Biochemist: What are the two sequences?

Structural biologist: The target is a DUF4440 domain-containing protein from Mycobacteriales, possibly just one domain of it: MNTELMALLDEKAIVDVTIRYATALDTKDWQRLRECFTPDAVARYGVIADCTGVDAIIEQVSDGMDYLAQTQHILTNHVVLLDGDSATCVCYLQAQHLRDNAKPSWNFILAGQYSDSLVRTGDGWRISERSLELWWTAGDPAVIARD

The starting design is a 77-residue minibinder: SESREEIRRRYRRKFDEVRKQVDEGGDKDDIIKLIKEFLDEDISREIRLLLSILLALVENGVKGQIEKVFKALENLL

Folding the sequences together gives this model.
């Protein structure tokens, strides 16, 4: 398999990790979410506070989402840079949040950019470091601020 | 130790100063500094989230949402 084909397969696999992250969140599949990260992964800013280790990431995310009726995380505009067994991936995020399915007009959108560092592991590519740069929001922030 | 009421008053003062500077068209870097100082407090997850949103909106000049974030913060304080 030539070097260019290997790079394309790696790029696809890296994009697929970010998509798995999004679908895991939207289905609240915390085991699937865990499998997107290395055990010692670090996540910074935005919806997820500074978290060290995959257990902390899962705890923060699940705690922030368990009361929401629905979310939809849309990731686009991926740019992948490969460096052997390491990579970076930058993509856009728009995430819809509904507090109550009976009140869909009461919603909140977070929009911004994920910047990921990834490493190749024996189980495939995994996110080792993630940051969220928030660009704008729309709707009612009270949706995601459980009292 | 500091009582809940004393903590609430301190957080309200920090909130009021940020809101005042935003309302008066204060220096952007000064506003960012005030928000970051507030983020250094031992605040709830929800207040931290809203302040992180506020910080990003101020940094990016997204004015239409800032008032909604202030309202949500005020309801928590």
């Amino acid at each position: 398999m030539n070097t260019e084909l290997m790079a394309l397969l790696d790029e696809k696999a890296i994009v697929d990790v970010t998509i798995r992250y999004a679908t895991a969140l939207d289905t609240k599949d915390w085991q699937r979410l865990r499998e997107c990260f290395t055990p010692d992964a670090v996540a910074r800013y935005g919806v997820i506070a500074d978290c060290t280790g995959v257990d902390a990431i899962i705890e923060q995310v699940s705690d922030g989402m368990d009361y929401l009726a629905q979310t939809q995380h849309i990731l686009t505009n991926h740019v992948v840079l490969l460096d052997g067994d390491s990579a970076t991936c930058v993509c856009y995020l728009q995430a819809q949040h509904l507090r109550d399915n009976a009140k869909p007009s009461w919603n909140f959108i977070l929009a911004g950019q994920y910047s990921d560092s990834l490493v190749r592991t024996g189980d495939g590519w995994r996110i080792s470091e993630r940051s969220l740069e928030l660009w704008w929001t729309a709707g009612d922030p009270a949706v995601i601020a459980r009292d | 130790s500091e009582s809940r009421e004393e903590i609430r008053r301190r957080y309200r003062r920090k909130f009021d100063e940020v809101r005042k500077q935003v309302d008066e068209g204060g220096d952007k870097d000064d506003i960012i500094k005030l928000i970051k100082e507030f983020l250094d407090e031992d605040i709830s997850r929800e207040i931290r989230l809203l302040l992180s949103i506020l910080l990003a909106l101020v940094e990016n000049g997204v004015k239409g949402q800032i008032e909604k974030v202030f309202k949500a913060l005020e309801n928590l304080l």

Biochemist: Where do they meet?

Structural biologist: Binder helices 3 and 4 cover the target's strand from Leu134 to Ala138 and the stretch that follows, reaching Val47, Gln60 and Phe108 too. Every structure and every change in binding here is computed, not measured.

Biochemist: What do A56Q, N60M and L76A do to the binder?

Structural biologist: Computed binding drops sharply, leaving no reliable pose. In the parent, the best design so far, helix 3's Ala56 rests on target Leu134, Asn60 hydrogen-bonds to the backbone of target Leu134 and Trp135, and helix 4's Leu76 meets target Asp147. Methionine cannot reproduce those bonds, though any of the three could be responsible.

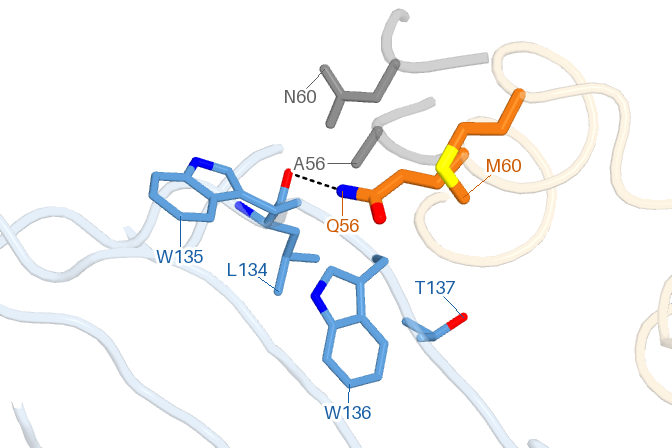
A56Q and N60M beside target Leu134 to Thr137, with old side chains gray, new ones orange and target residues blue. The close-ups each come from a single predicted structure, whose polar contacts are dashed; the discussion ignores those that don't recur across predictions.

Biochemist: And E46K, N60G and K68A?

Structural biologist: That is a large predicted loss, with no trustworthy placement. The parent's Glu46 lies against target Ala145 and Arg146, and its Lys68 against target Pro141. Lysine might repel that arginine, while glycine and alanine strip away contacting side chains.

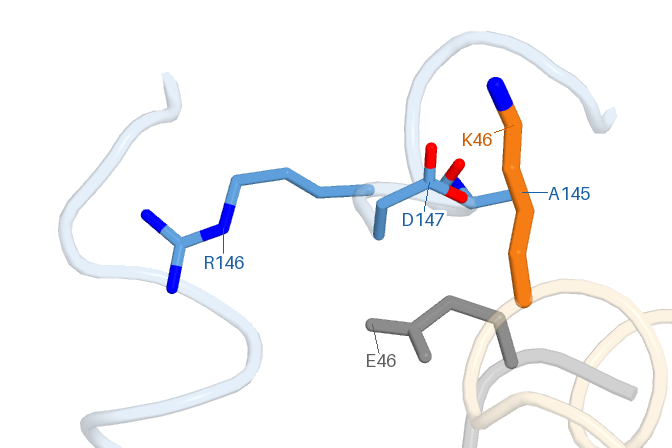
E46K near target Ala145, Arg146 and Asp147.

Biochemist: What about A72M alone, in helix 4?

Structural biologist: It is expected to be a far weaker binder, and its position is uncertain. The parent's alanine only grazes target Pro141 and Ala142, so I suspect methionine has no room.

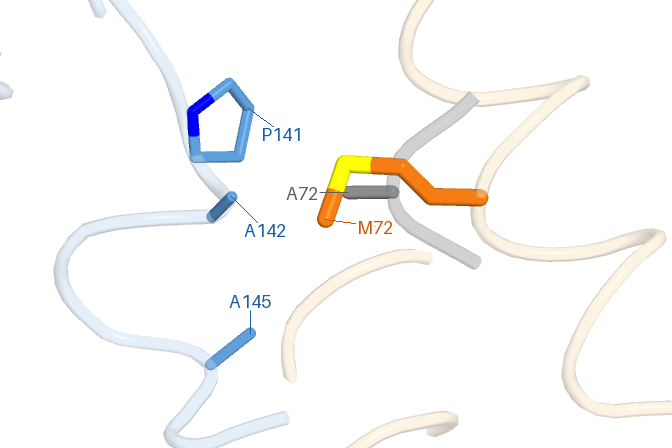
A72M beside target Pro141, Ala142 and Ala145.

Biochemist: How do S52G and L57N fare, both in helix 3?

Structural biologist: Computed binding goes up, and this mutant becomes the parent. Binder Leu57 rests on target Trp136, whereas asparagine hydrogen-bonds to both backbone and side chain of target Thr137. Gly52 brushes target Val47, Ile48 and Leu134, where serine has no steady contact. Satisfying the strand's polar groups plausibly helps, but neither substitution is isolated.

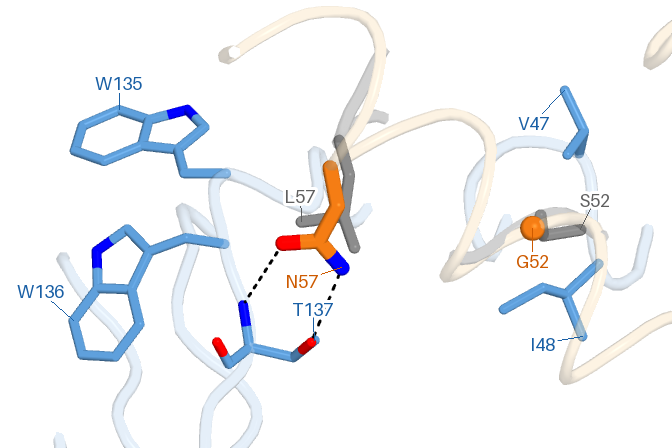
L57N and S52G with target Val47, Ile48 and Trp135 to Thr137.

Biochemist: What happens with L39A, in helix 2?

Structural biologist: The modelled interaction gets stronger, so it is carried forward. Alanine touches target Val47 just as leucine does, while binder Arg48 now reaches Val47 too and binder Ile53 meets target Leu110. The smaller side chain may let its neighbors settle closer.

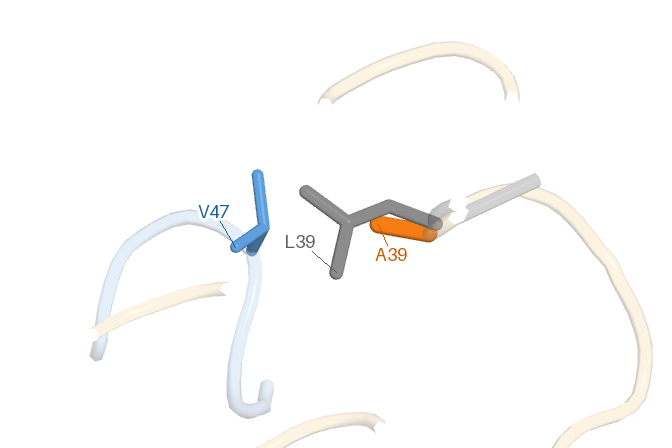
L39A next to target Val47.

Biochemist: And N57D, Q65S and V69P together?

Structural biologist: They are computed to be highly unfavorable, without a dependable pose. The parent's Asn57 and Gln65 both hydrogen-bond to target Thr137, and its Val69 sits on target Pro141. Aspartate lacks asparagine's donor group, serine is short, and proline may distort helix 4.

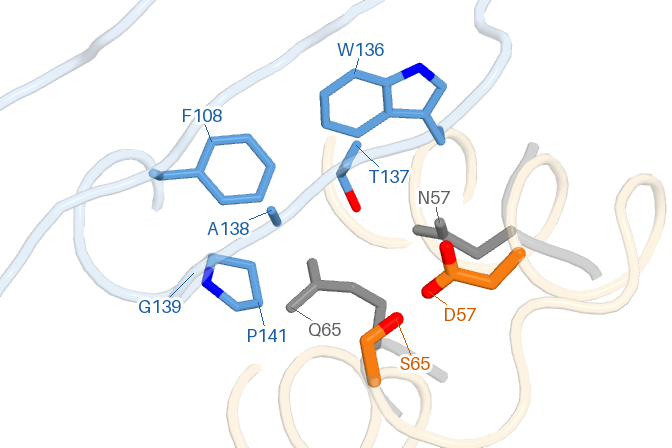
Q65S and N57D near target Phe108 and Trp136 to Gly139.

Biochemist: What about V62M, in the loop between helices 3 and 4?

Structural biologist: Computed binding is essentially unchanged, so valine stays. Both side chains lie against target Trp136, which seems to accept either nonpolar partner.

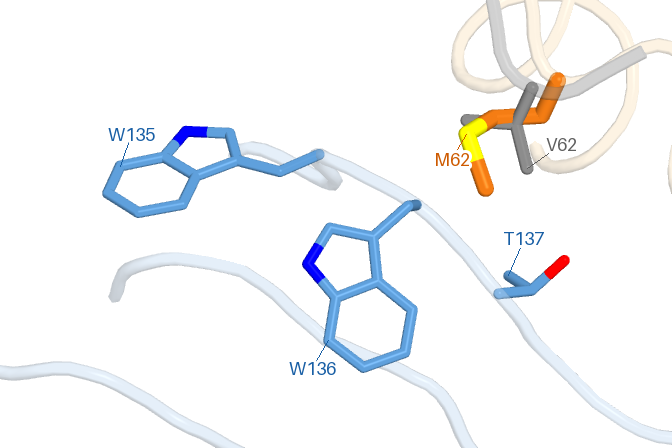
V62M beside target Trp135, Trp136 and Thr137.

Biochemist: How about R48M, L50R and L51A in helix 3?

Structural biologist: The modelled interaction gets much weaker, and no convincing complex emerges. The parent's Arg48 covers target Val47 and Ile48, Leu51 skims Val47, and Leu50 meets target Ala145. Putting a charge against that alanine could be costly, but the causes are entangled.

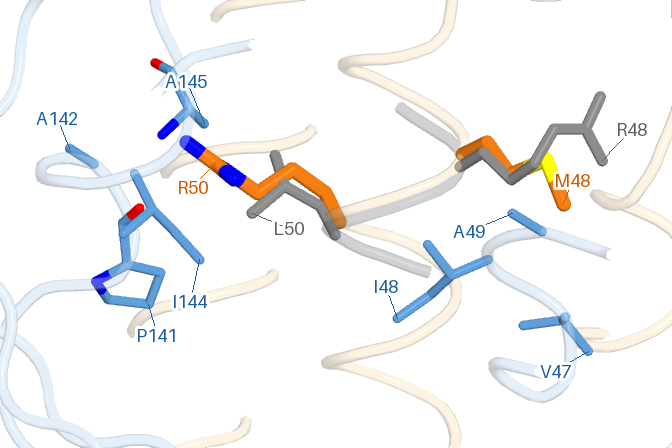
R48M and L50R, laid onto the parent's pose, near target Val47, Ile48 and Ala145.

Biochemist: What comes of E46R, L49E and Q65E?

Structural biologist: A predicted loss. Binder Leu49 nestles against target Ile48 and Ile144, whereas glutamate sits near the like charge of target Asp63. Glu65 keeps contact with target Ala138 but loses glutamine's hydrogen bonds to target Thr137 and Gly139. Those changes probably outweigh new contacts, including binder Arg46 with target Arg146.

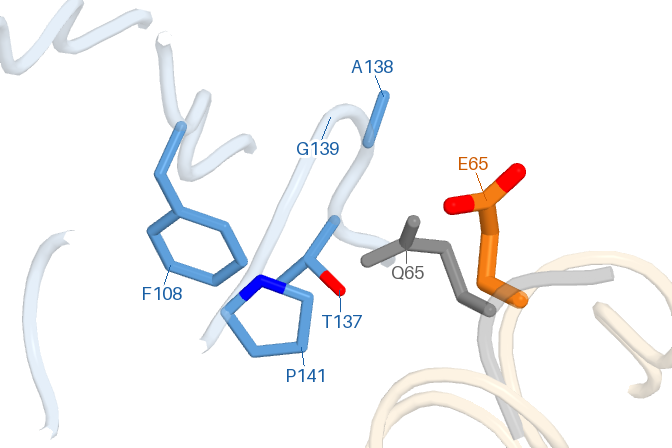
Q65E beside target Thr137, Ala138 and Gly139.

Biochemist: And R45L with R48E, in helix 3?

Structural biologist: Computed binding falls steeply. Leu45 touches target Gln60 and Asp63 but cannot form arginine's salt bridge with Asp63. Glu48 keeps target Ile48 but lets go of Val47, and binder Asn57 loses its backbone hydrogen bond. Removing two positive charges near an acidic residue may contribute.

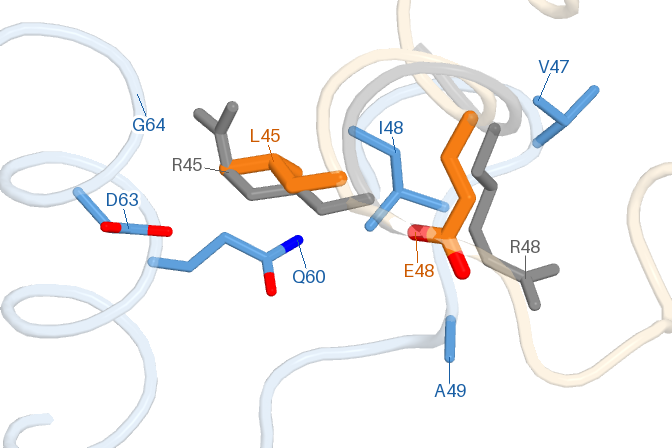
R45L and R48E near target Val47, Ile48, Gln60 and Asp63.

Biochemist: What does Q65R do alone, in helix 4?

Structural biologist: It is computed to be very unfavorable, with no credible pose. The parent's glutamine lies on target Thr137 and Ala138, hydrogen-bonding to Thr137 and the Gly139 backbone. Arginine is longer and only donates hydrogen bonds, so it presumably fits poorly.

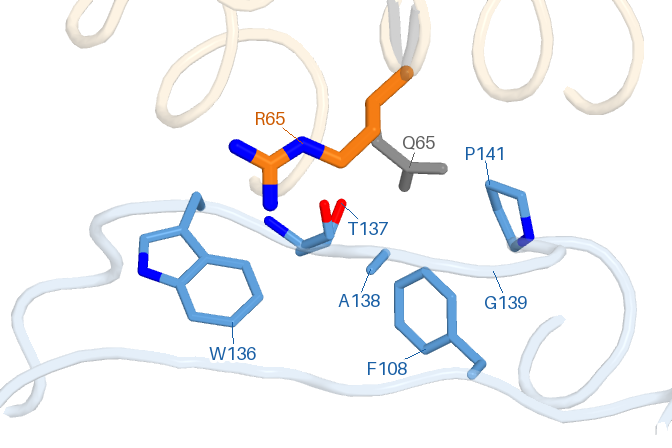
Q65R, laid onto the parent's pose, near target Thr137 to Gly139.

Biochemist: What about K36G, R48E and V69W?

Structural biologist: This mutant is expected to be a much weaker binder, and cannot be placed reliably. The parent's Lys36 grazes target Val47, its Arg48 lies on that valine, and its Val69 meets target Pro141. Glycine may loosen helix 2 and tryptophan may crowd the proline, while R48E again appears only in company.

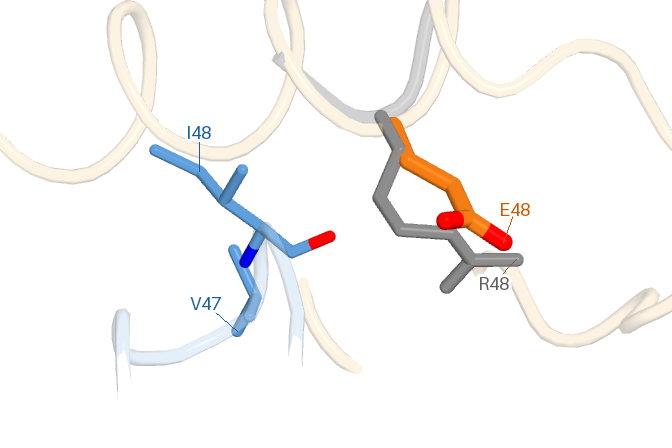
R48E, laid onto the parent's pose, beside target Val47 and Ile48.

Biochemist: And K36D, N60R and A72L?

Structural biologist: The predicted loss is large, and the pose unresolved. Arginine replaces the asparagine that hydrogen-bonds to target Trp135's backbone, and aspartate replaces the lysine near target Val47. Leucine adds bulk by target Pro141, echoing A72M, though that need not be the only problem.

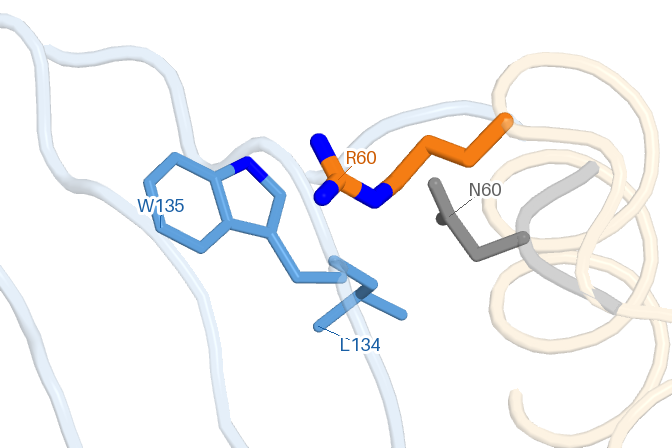
N60R beside target Leu134 and Trp135.

Biochemist: How do E46S, R48A and L51Q turn out?

Structural biologist: Computed binding goes down a long way. Ser46 keeps target Ala145 and gains a hydrogen bond to the target's Arg146 backbone, and Gln51 skims target Val47 as leucine does. Ala48, however, loses Val47 and hardly reaches target Ile48. Uncovering that hydrophobic patch is my best guess.

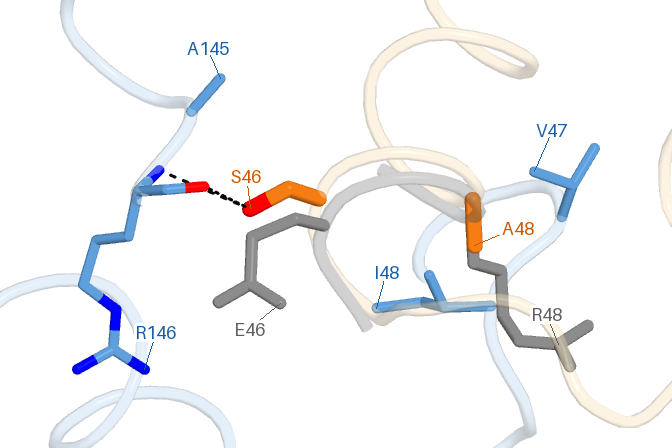
E46S and R48A near target Val47, Ile48, Ala145 and Arg146.

Biochemist: What about K36H, I53V and K68P?

Structural biologist: They give a predicted gain, making this the new parent. His36 sits more fully on target Val47 than lysine does. Val53 keeps target Phe108 and Thr137 but gives up Leu110 and Ile144. Pro68, like lysine, touches target Pro141, and binder Ala72 now settles on Pro141 and Ala142. The fit may be snugger, but no single substitution can take the credit.

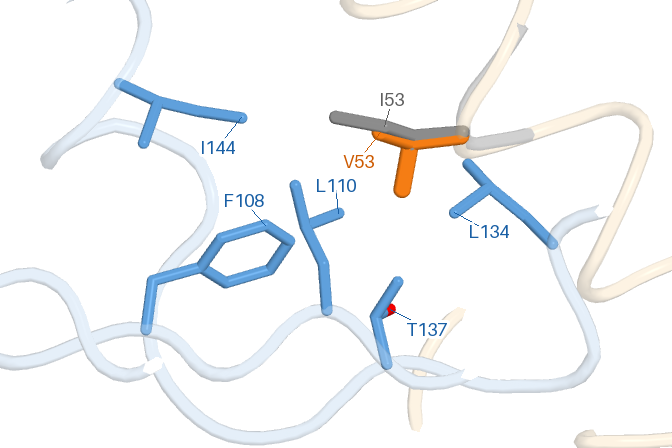
I53V among target Phe108, Leu110, Leu134, Thr137 and Ile144.

Biochemist: And L49F, L50V and Q65S?

Structural biologist: The modelled interaction gets far weaker. Phe49 adds target Phe108 to leucine's contacts, but Val50 loses target Pro141 and scarcely reaches Ala145. Ser65 replaces glutamine's network with a hydrogen bond to the target's Thr137 backbone, and binder Pro68 leaves Pro141. Both shorter side chains probably lack the reach.

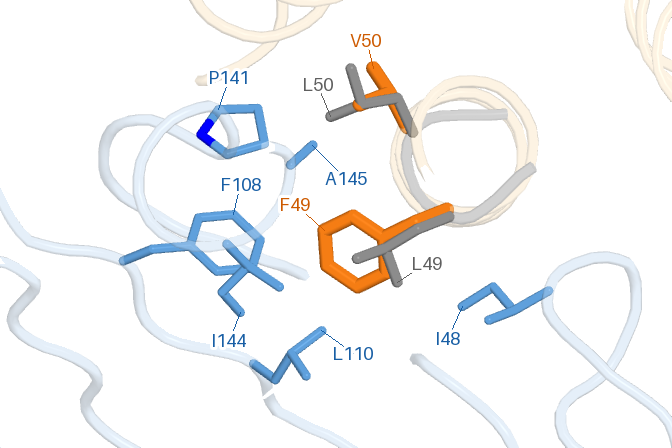
L49F and L50V near target Ile48, Phe108, Pro141, Ile144 and Ala145.

Biochemist: What does V69T do, in helix 4?

Structural biologist: Computed binding stays about level, and the parent is kept. Threonine touches target Pro141 more lightly than valine, but its similar shape apparently suffices.

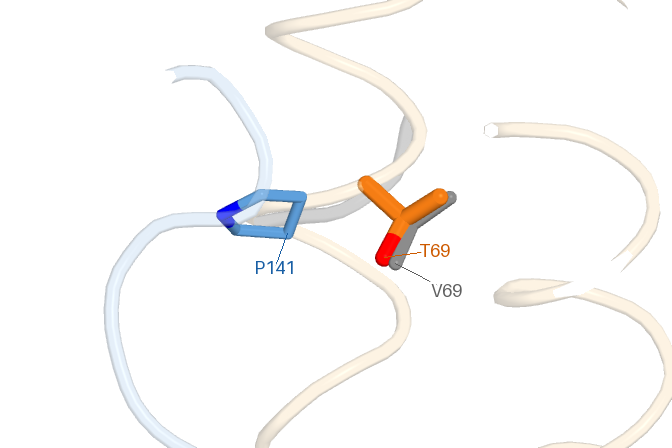
V69T beside target Pro141.

Biochemist: Which design is best overall?

Structural biologist: The one carrying K36H, L39A, S52G, I53V, L57N and K68P. It is expected to be a far stronger binder than the start, with a confidently predicted interface: SESREEIRRRYRRKFDEVRKQVDEGGDKDDIIKLIHEFADEDISREIRLLLGVLLANVENGVKGQIEPVFKALENLL

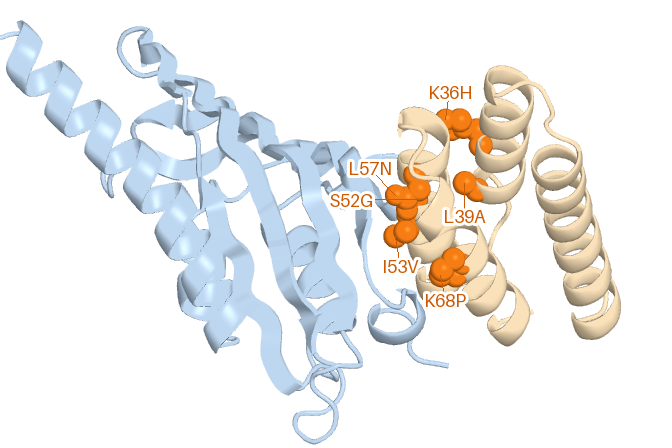
The final complex, with the target pale blue, the binder pale orange and the substituted side chains as orange spheres.

Biochemist: So what does this target want?

Structural biologist: The predictions favor amides at binder Asn57, Asn60 and Gln65, hydrogen-bonding along the target from Leu134 to Gly139. They favor nonpolar binder residues alongside: Leu49 on target Ile48 and Ile144, Leu50 on Pro141 and Ala145, and Val53 on Phe108. Binder Arg45 faces target Asp63, while the long Arg48 and small Ala39 cover target Val47. Binder position 62 tolerates methionine, and 69 threonine.

They disfavor bulk at binder position 72 and arginine at 65. On evidence from combined substitutions only, they also argue against shortening binder Arg48, Leu50 or Gln65, replacing Asn60, or putting acidic side chains near target Asp63.